How does a binder grip a patch where oily side chains lie among charged ones, spread across a strand and a helix? Burying the oily groups can pay, but burying a charge without a partner is costly. This is the problem posed by the thiamine biosynthesis protein ThiS from Betaproteobacteria, and the binder here is a nanobody.

Target sequence: MIAAHINGTIRQVETGTTIFNLVKDLDIAHKKIALEINGEIIPHSQFESRILQDGDQIEIVTAVGGG

Starting nanobody: QVQLVESGGGSVQAGGSLRLSCAASGNTDSIKFMGWFRQAPGKEREGVAALSSSGRITYYADSVKGRFTVSLDNAKNTVYLQMNSLKPEDTALYYCAATERFMLDNFLKAEKYDYWGQGTQVTVSA

In silico complex, binder last:
Amino acid sequence: MIAAHINGTIRQVETGTTIFNLVKDLDIAHKKIALEINGEIIPHSQFESRILQDGDQIEIVTAVGGG
Amino acid sequence: QVQLVESGGGSVQAGGSLRLSCAASGNTDSIKFMGWFRQAPGKEREGVAALSSSGRITYYADSVKGRFTVSLDNAKNTVYLQMNSLKPEDTALYYCAATERFMLDNFLKAEKYDYWGQGTQVTVSA
């Protein structure tokens, strides 16, 4: 497990979890989202390759009414 | 419809261990998060621990970090709460809860949970 900050809350995340795994587990994979890690916007093309690291500060914004 | 049934509660002395189980039945494919809450007599219900349905993301209340572990058995649709180093202040009615909603904030907000078990009593004597 590693500790990640997700929208202001520290959560434990299994080592090796990708951004793709994260957005799927949070049930936002079907929504239009913008995602930053440590102040850097992460493009959707990197979701499957970017592994979360201990101490990552993640901010996720979802589109309202995105269904 | 999702139904949750807790089991494993009981009485132990301080320093002891218990494992609670929560069996989920019905349309469990729609569940996104499951969690444990507790309520001591005369107190507000509080969140204890929660996990995503995959088990990859977990969150613990500060009061139980390092002593309690939440886990998932996907094959049985069962969530466990392993409680070690129990203290008298852990005495409470423990509820399993589940939600179909996504959450970007604190997993331990009871108002976000749609389904609740009837609870199982844990009593820790000094």
């Amino acid at each position: 497990m590693i500790a990640a900050h997700i929208n202001g809350t520290i959560r434990q995340v299994e080592t090796g979890t990708t951004i793709f795994n994260l957005v799927k587990d949070l049930d936002i994979a079907h929504k239009k989202i913008a995602l930053e890690i440590n102040g850097e916007i992460i493009p959707h093309s990197q979701f499957e390759s970017r592994i979360l690291q201990d101490g990552d500060q993640i901010e996720i914004v979802t589109a309202v009414g995105g269904g | 419809q999702v139904q949750l049934v807790e089991s494993g509660g009981g009485s132990v002395q301080a320093g002891g261990s218990l494992r609670l189980s929560c069996a989920a039945s019905g349309n469990t494919d729609s569940i996104k998060f499951m969690g444990w809450f507790r309520q001591a007599p005369g107190k507000e219900r509080e969140g204890v621990a929660a996990l995503s349905s995959s088990g990859r993301i977990t969150y613990y209340a500060d009061s139980v970090k390092g002593r309690f572990t939440v886990s998932l058995d996907n094959a049985k649709n069962t969530v466990y709460l392993q409680m070690n180093s129990l203290k008298p202040e852990d005495t409470a009615l423990y509820y399993c809860a589940a939600t179909e909603r996504f959450m970007l904030d604190n997993f331990l907000k009871a108002e976000k949970y749609d389904y609740w078990g009837q609870g199982t009593q844990v009593t820790v004597s000094a």

Nothing here is measured in a lab: the structures are computed, and each effect is judged by how a model rates the interface. Numbering runs sequentially along each chain, not by an antibody scheme. Replacements are always in the nanobody, and each round is compared with the parent sequence, the best design so far.

Round 1 combines F33L in CDR1 with L104I, D105Q and N106K in CDR3, and it ranks lower. In the parent, F33 rests on target L26, the backbones of L104 and D105 hydrogen-bond to target R11, and N106 only grazes that arginine. The variant has no reliable pose, and the blame cannot be divided.

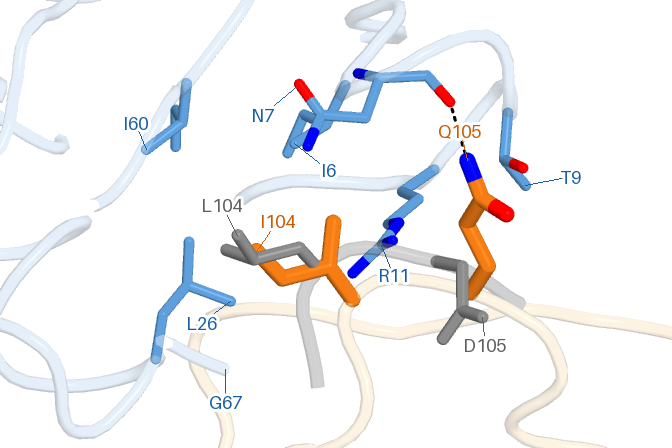
L104I and D105Q near target N7, R11 and L26, with old side chains gray, new ones orange and target residues blue. These views use one predicted model apiece and draw its polar contacts as dashes; some don't hold up in repeat predictions, and the text doesn't count them.

Round 2 tries T58E in CDR2, and predicted affinity falls. T58 pairs backbone to backbone with target Q12. Glutamate could in principle do the same, yet the model cannot place the variant confidently, perhaps because it favors strand geometry less than threonine does.

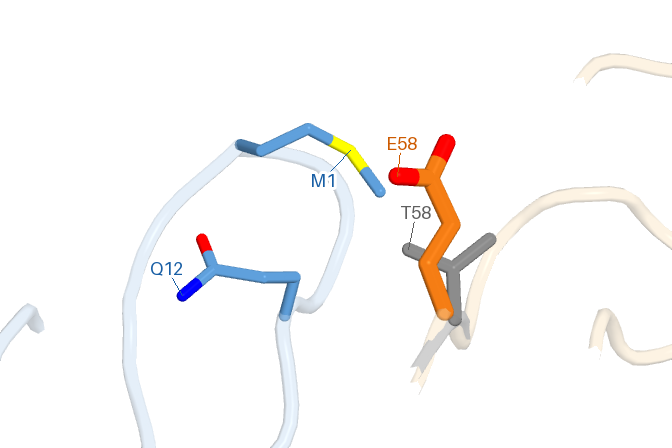
T58E beside target M1 and Q12.

L104D, in round 3, scores below the parent. Leucine lies against target I28, and with aspartate the pose becomes uncertain. A carboxylate is probably expensive to bury against hydrocarbon.

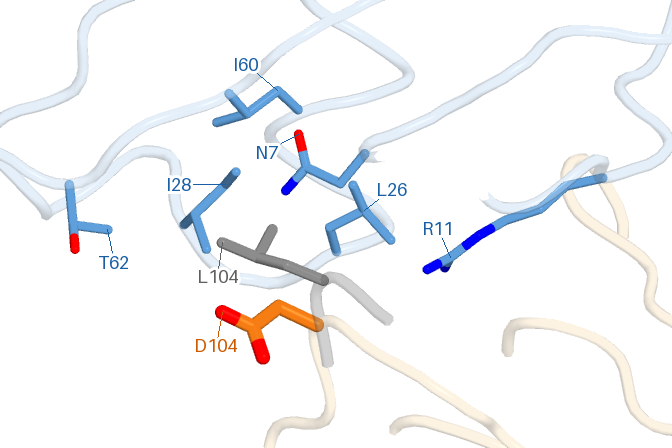
L104D near target R11, L26, I28 and I60.

Round 4 tests F33L alone, and it underperforms in silico. The aromatic ring covers target L26, which a smaller leucine may not reach as well, and no dependable pose emerges. This replacement could by itself account for round 1.

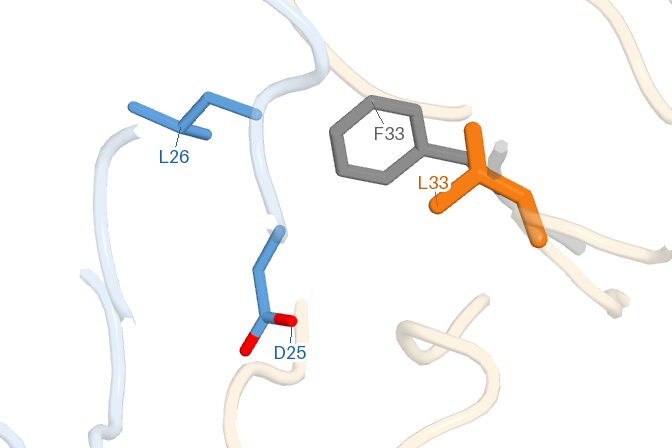
F33L beside target D25 and L26.

With I57A in round 5, the nanobody is less likely to bind, by the model. This CDR2 isoleucine nestles among target R11, L22, D25 and L26, bridging strand and helix. A methyl group presumably leaves that space unfilled, and the docking becomes unreliable.

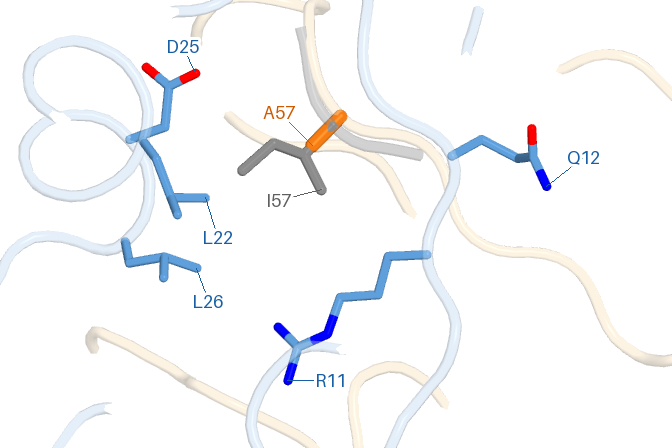
I57A, laid onto the earlier design's pose, among target R11, L22, D25 and L26.

Round 6 makes S54R in CDR2 and ranks lower. Serine hydrogen-bonds to target D25. Arginine might seem a natural partner for an acid, but it gives no trustworthy pose, suggesting that this spot suits a short donor.

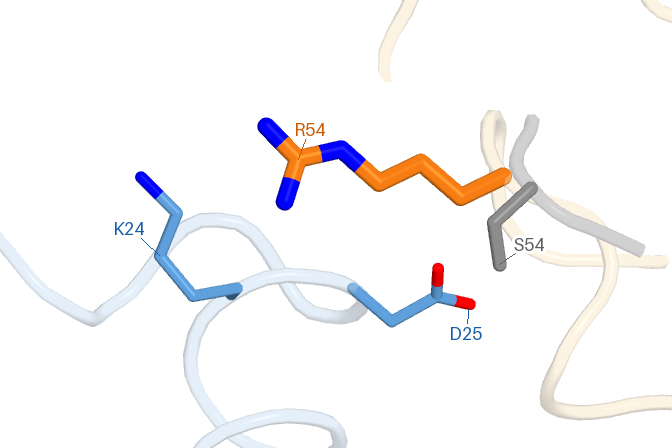
S54R beside target K24 and D25.

In round 7, F33E, R56N, L104Y and F107I together lower predicted affinity. They remove the ring on target L26, the salt bridge from CDR2's R56 to target D25, the leucine on target I28, and the CDR3 ring lying on target R11 and L26. With the pose in doubt, no single loss can be blamed.

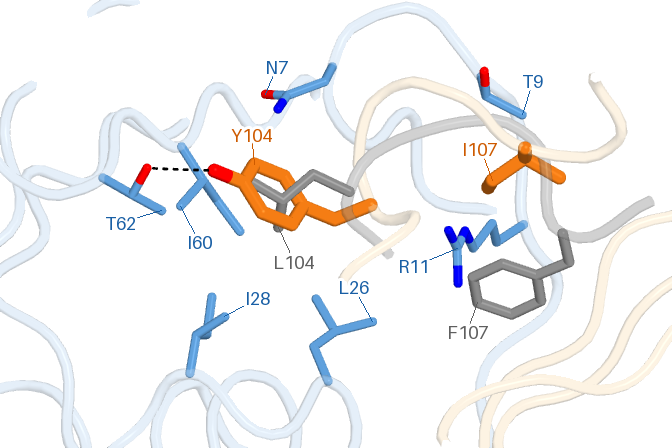
L104Y and F107I near target R11, L26 and I28.

F102Q, in round 8, ranks level with the parent. The CDR3 phenylalanine touches target D27, I28 and K31, whereas glutamine stays against D27 and hydrogen-bonds to K31. A polar bond seems to offset the lost packing, and the parent is retained.

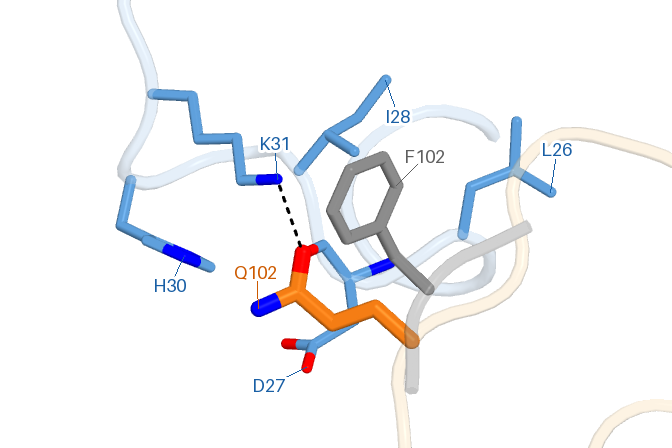
F102Q near target D27, I28 and K31.

Round 9 brings F33W, G55Y, F102G and L104F, and the set scores below the parent. It enlarges the side chains facing target L26 and I28, adds a ring where CDR2 just brushes target M1, and strips the side chain from position 102. Crowding or a loosened loop could each explain why no clear pose is found.

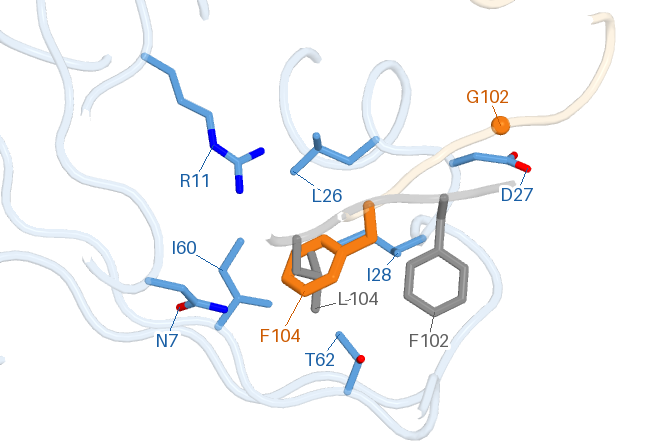
L104F and F102G near target L26, D27 and I28.

Round 10 combines K32H, T58M, F107D and D114K, and predicted affinity rises. In CDR1, H32 swaps lysine's salt bridge with target D27 for a hydrogen bond. M58 keeps the backbone pairing with target Q12 and adds packing on target M1. D107 gives up target L26 but forms a salt bridge with target R11, while position 114 in CDR3 has no lasting contact before or after. The backbone bonds of CDR3 also shift, with M103 now bonding to target R11 and L104 to target N7. Credit belongs to the set, and all four replacements enter the parent sequence.

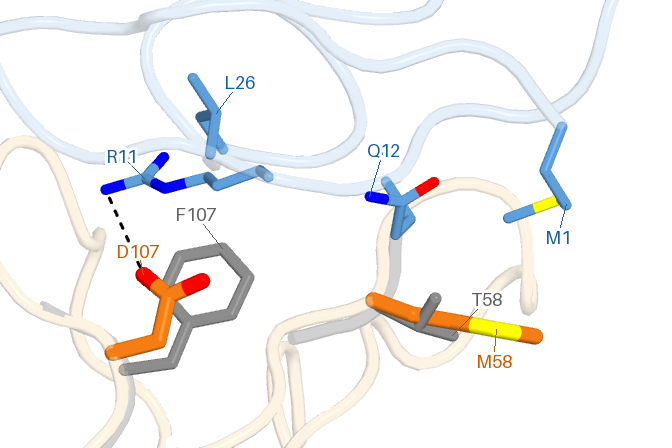
T58M and F107D with target M1, R11, Q12 and L26.

S52T, R56F, F102Y and L104T, in round 11, rank far lower. S52 in CDR2 sits against target D25, R56 pairs with that acid's charge, and F102 and L104 both lean on target I28. Losing the arginine is a plausible cause, but the variant lacks a credible pose and the effects cannot be separated.

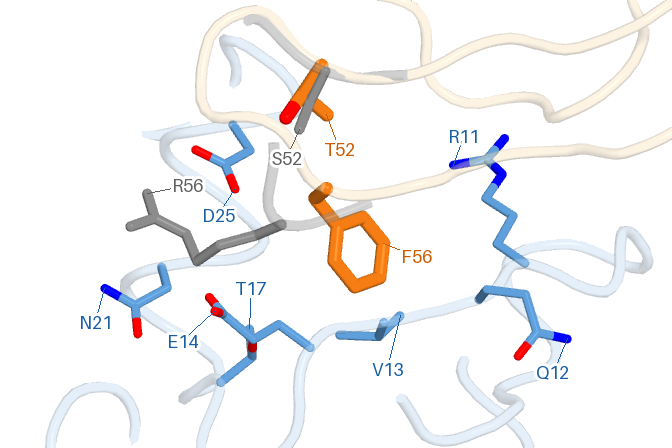
R56F and S52T, laid onto the earlier design's pose, near target E14, N21 and D25.

Round 12 tries D107L, and predicted affinity falls sharply. Leucine cannot keep the salt bridge to target R11, and the model no longer settles on a pose. The earlier phenylalanine managed without a charge, perhaps because a flat ring can lie along arginine.

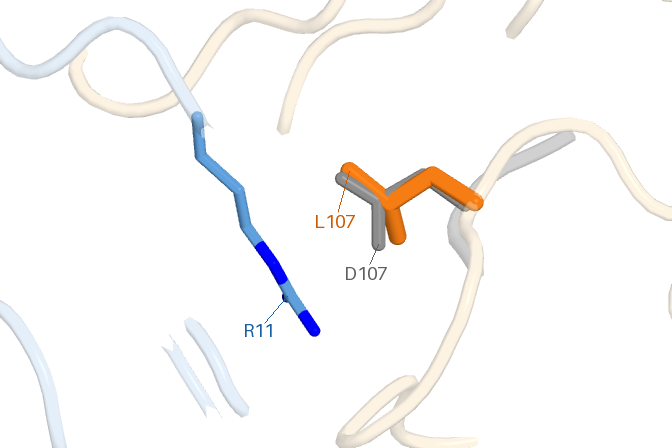
D107L beside target R11.

Round 13 joins H32K, M58T, N106G and D107L, and it underperforms in silico. K32 touches target D27 without the hydrogen bond, T58 loses target M1, and G106 drops a faint contact with target T9. L107 rests on target R11 with no salt bridge. The drop is milder than for D107L alone, so that replacement's cost appears to depend on its neighbors.

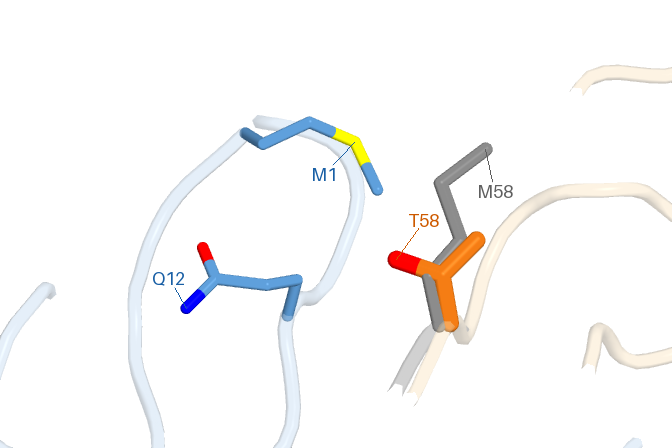
M58T beside target M1 and Q12.

M103E, in round 14, scores far above the parent and is carried forward. Methionine's backbone bonds to target R11, but the glutamate makes no persistent contact. Elsewhere, H32 moves its hydrogen bond from target D27 to the backbone of target K24, R56 packs on target D25, and framework Y60 meets target Q12. F33 leaves target L26, and F102 leaves target D27. The contacts do not readily explain so large a gain, which may come from a reshaped CDR3.

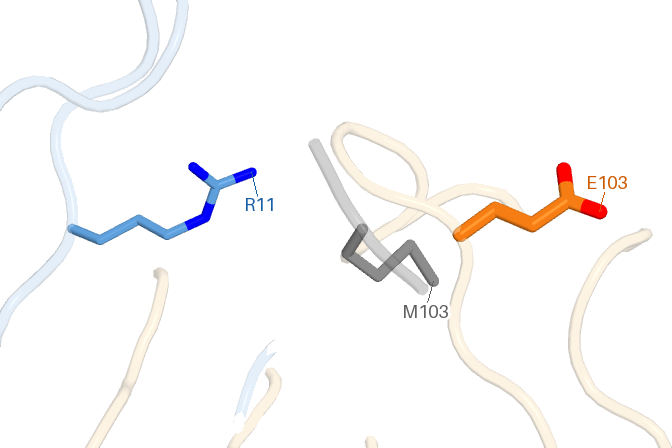
M103E beside target R11.

With R56H in round 15, the nanobody is much less likely to bind, by the model. Arginine pairs its backbone with target E14, lies along target E14, T17 and N21, and makes a salt bridge to target D25. Histidine, shorter and mostly neutral, probably cannot do all this, and its pose is uncertain.

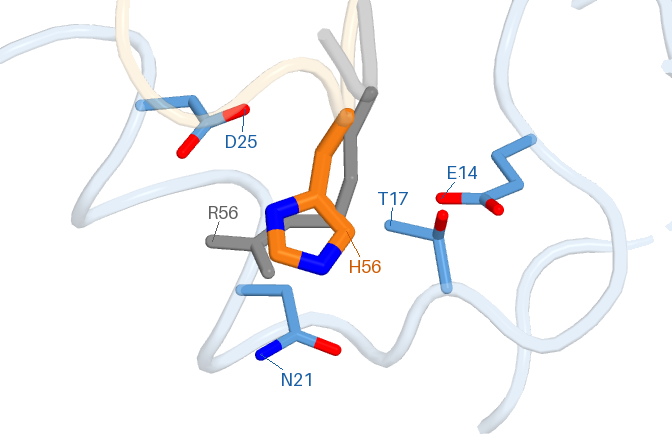
R56H near target E14, T17, N21 and D25.

Round 16 makes I57F and ranks far lower. The ring keeps target L22 and D25 and reaches target I6, V13, T17 and L52, but it loses target R11 and L26. The nanobody's Y59 also comes off that arginine. More contact need not mean a better fit: the extra bulk seems to displace useful packing.

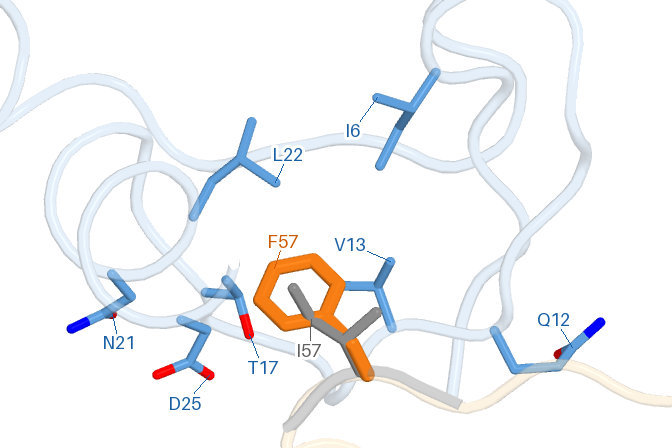
I57F among target I6, V13, T17, L22 and D25.

R56K, in round 17, scores far below the parent. Lysine keeps the backbone bond to target E14, but its salt bridge goes to that glutamate instead of target D25, and Y59 again loses target R11. Charge alone is apparently not enough, and arginine's reach and broad guanidinium group may be what suit the helix.

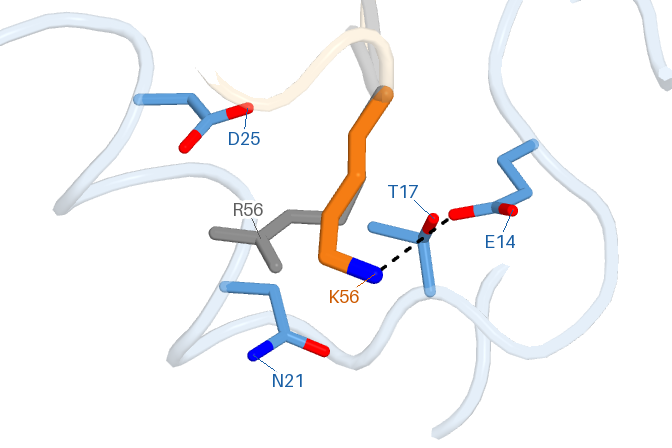
R56K near target E14, T17, N21 and D25.

Round 18 tries S54T, which outperforms the parent in silico and is kept. Threonine preserves the hydrogen bond to target D25 and adds packing against it, while S52 gains its own bond to the same acid. L104 loses a contact with target I60. The added methyl group may steady the loop without displacing the hydroxyl.

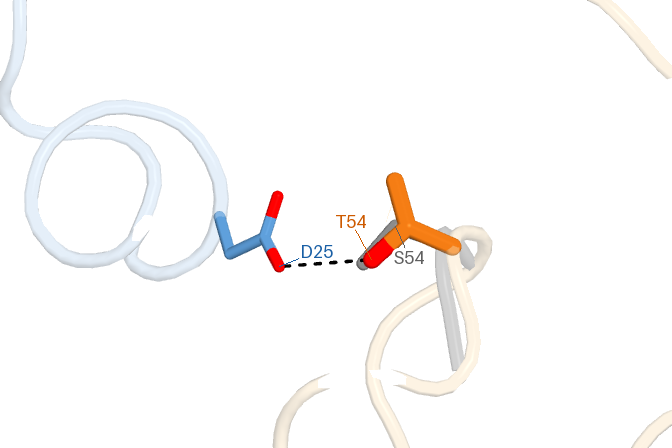
S54T beside target D25.

In round 19, I57W sends predicted affinity steeply down. Tryptophan is probably too large for the space isoleucine fills between target R11, L22, D25 and L26, and no convincing pose results. At this position, both smaller and larger side chains fare worse than isoleucine.

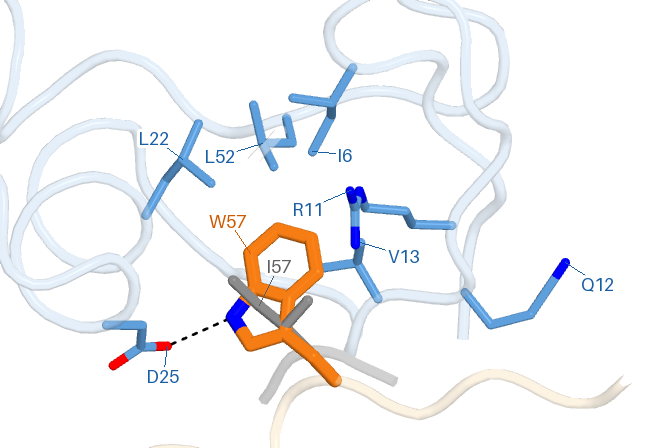
I57W among target I6, R11, L22 and D25.

The best design is the one from round 18, carrying K32H, S54T, T58M, M103E, F107D and D114K. It ranks far above the start, and its predicted interface is confident.

Final nanobody: QVQLVESGGGSVQAGGSLRLSCAASGNTDSIHFMGWFRQAPGKEREGVAALSSTGRIMYYADSVKGRFTVSLDNAKNTVYLQMNSLKPEDTALYYCAATERFELDNDLKAEKYKYWGQGTQVTVSA

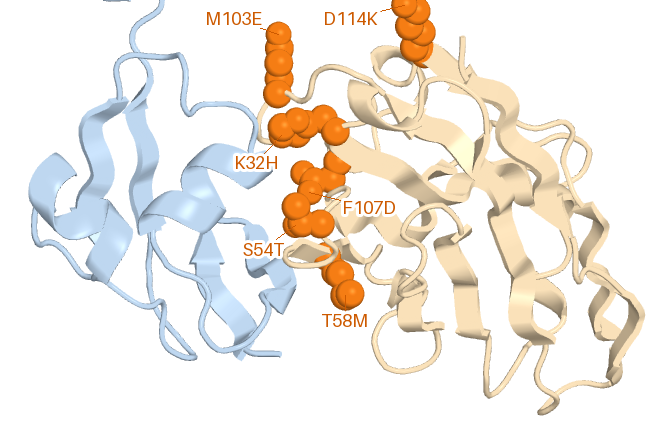
The whole final complex, with the target pale blue, the binder pale orange and side chains that differ from the start as orange spheres.

The predictions favor a binder anchored through CDR2. It offers target D25 small hydroxyl side chains at 52 and 54 and an arginine at 56. Isoleucine at 57 fills the space by target L22 and L26, the backbones of 56 and 58 pair with target E14 and Q12, and M58 and Y59 cover target M1 and the strand from T9 to R11.

Around this core, the modelled interface matches charges, with the binder's D105 and D107 facing target R11 and its R101 facing target D27. H32 bonds to the target backbone at the end of the helix, and F102 and L104 cover target L26. Glutamate is favored at 103, though it has no steady contact. The predictions argue against resizing I57, replacing R56 even with lysine, or putting arginine at 54, glutamate at 58 or leucine at 107. In the starting design, they also disfavor leucine at 33 and aspartate at 104.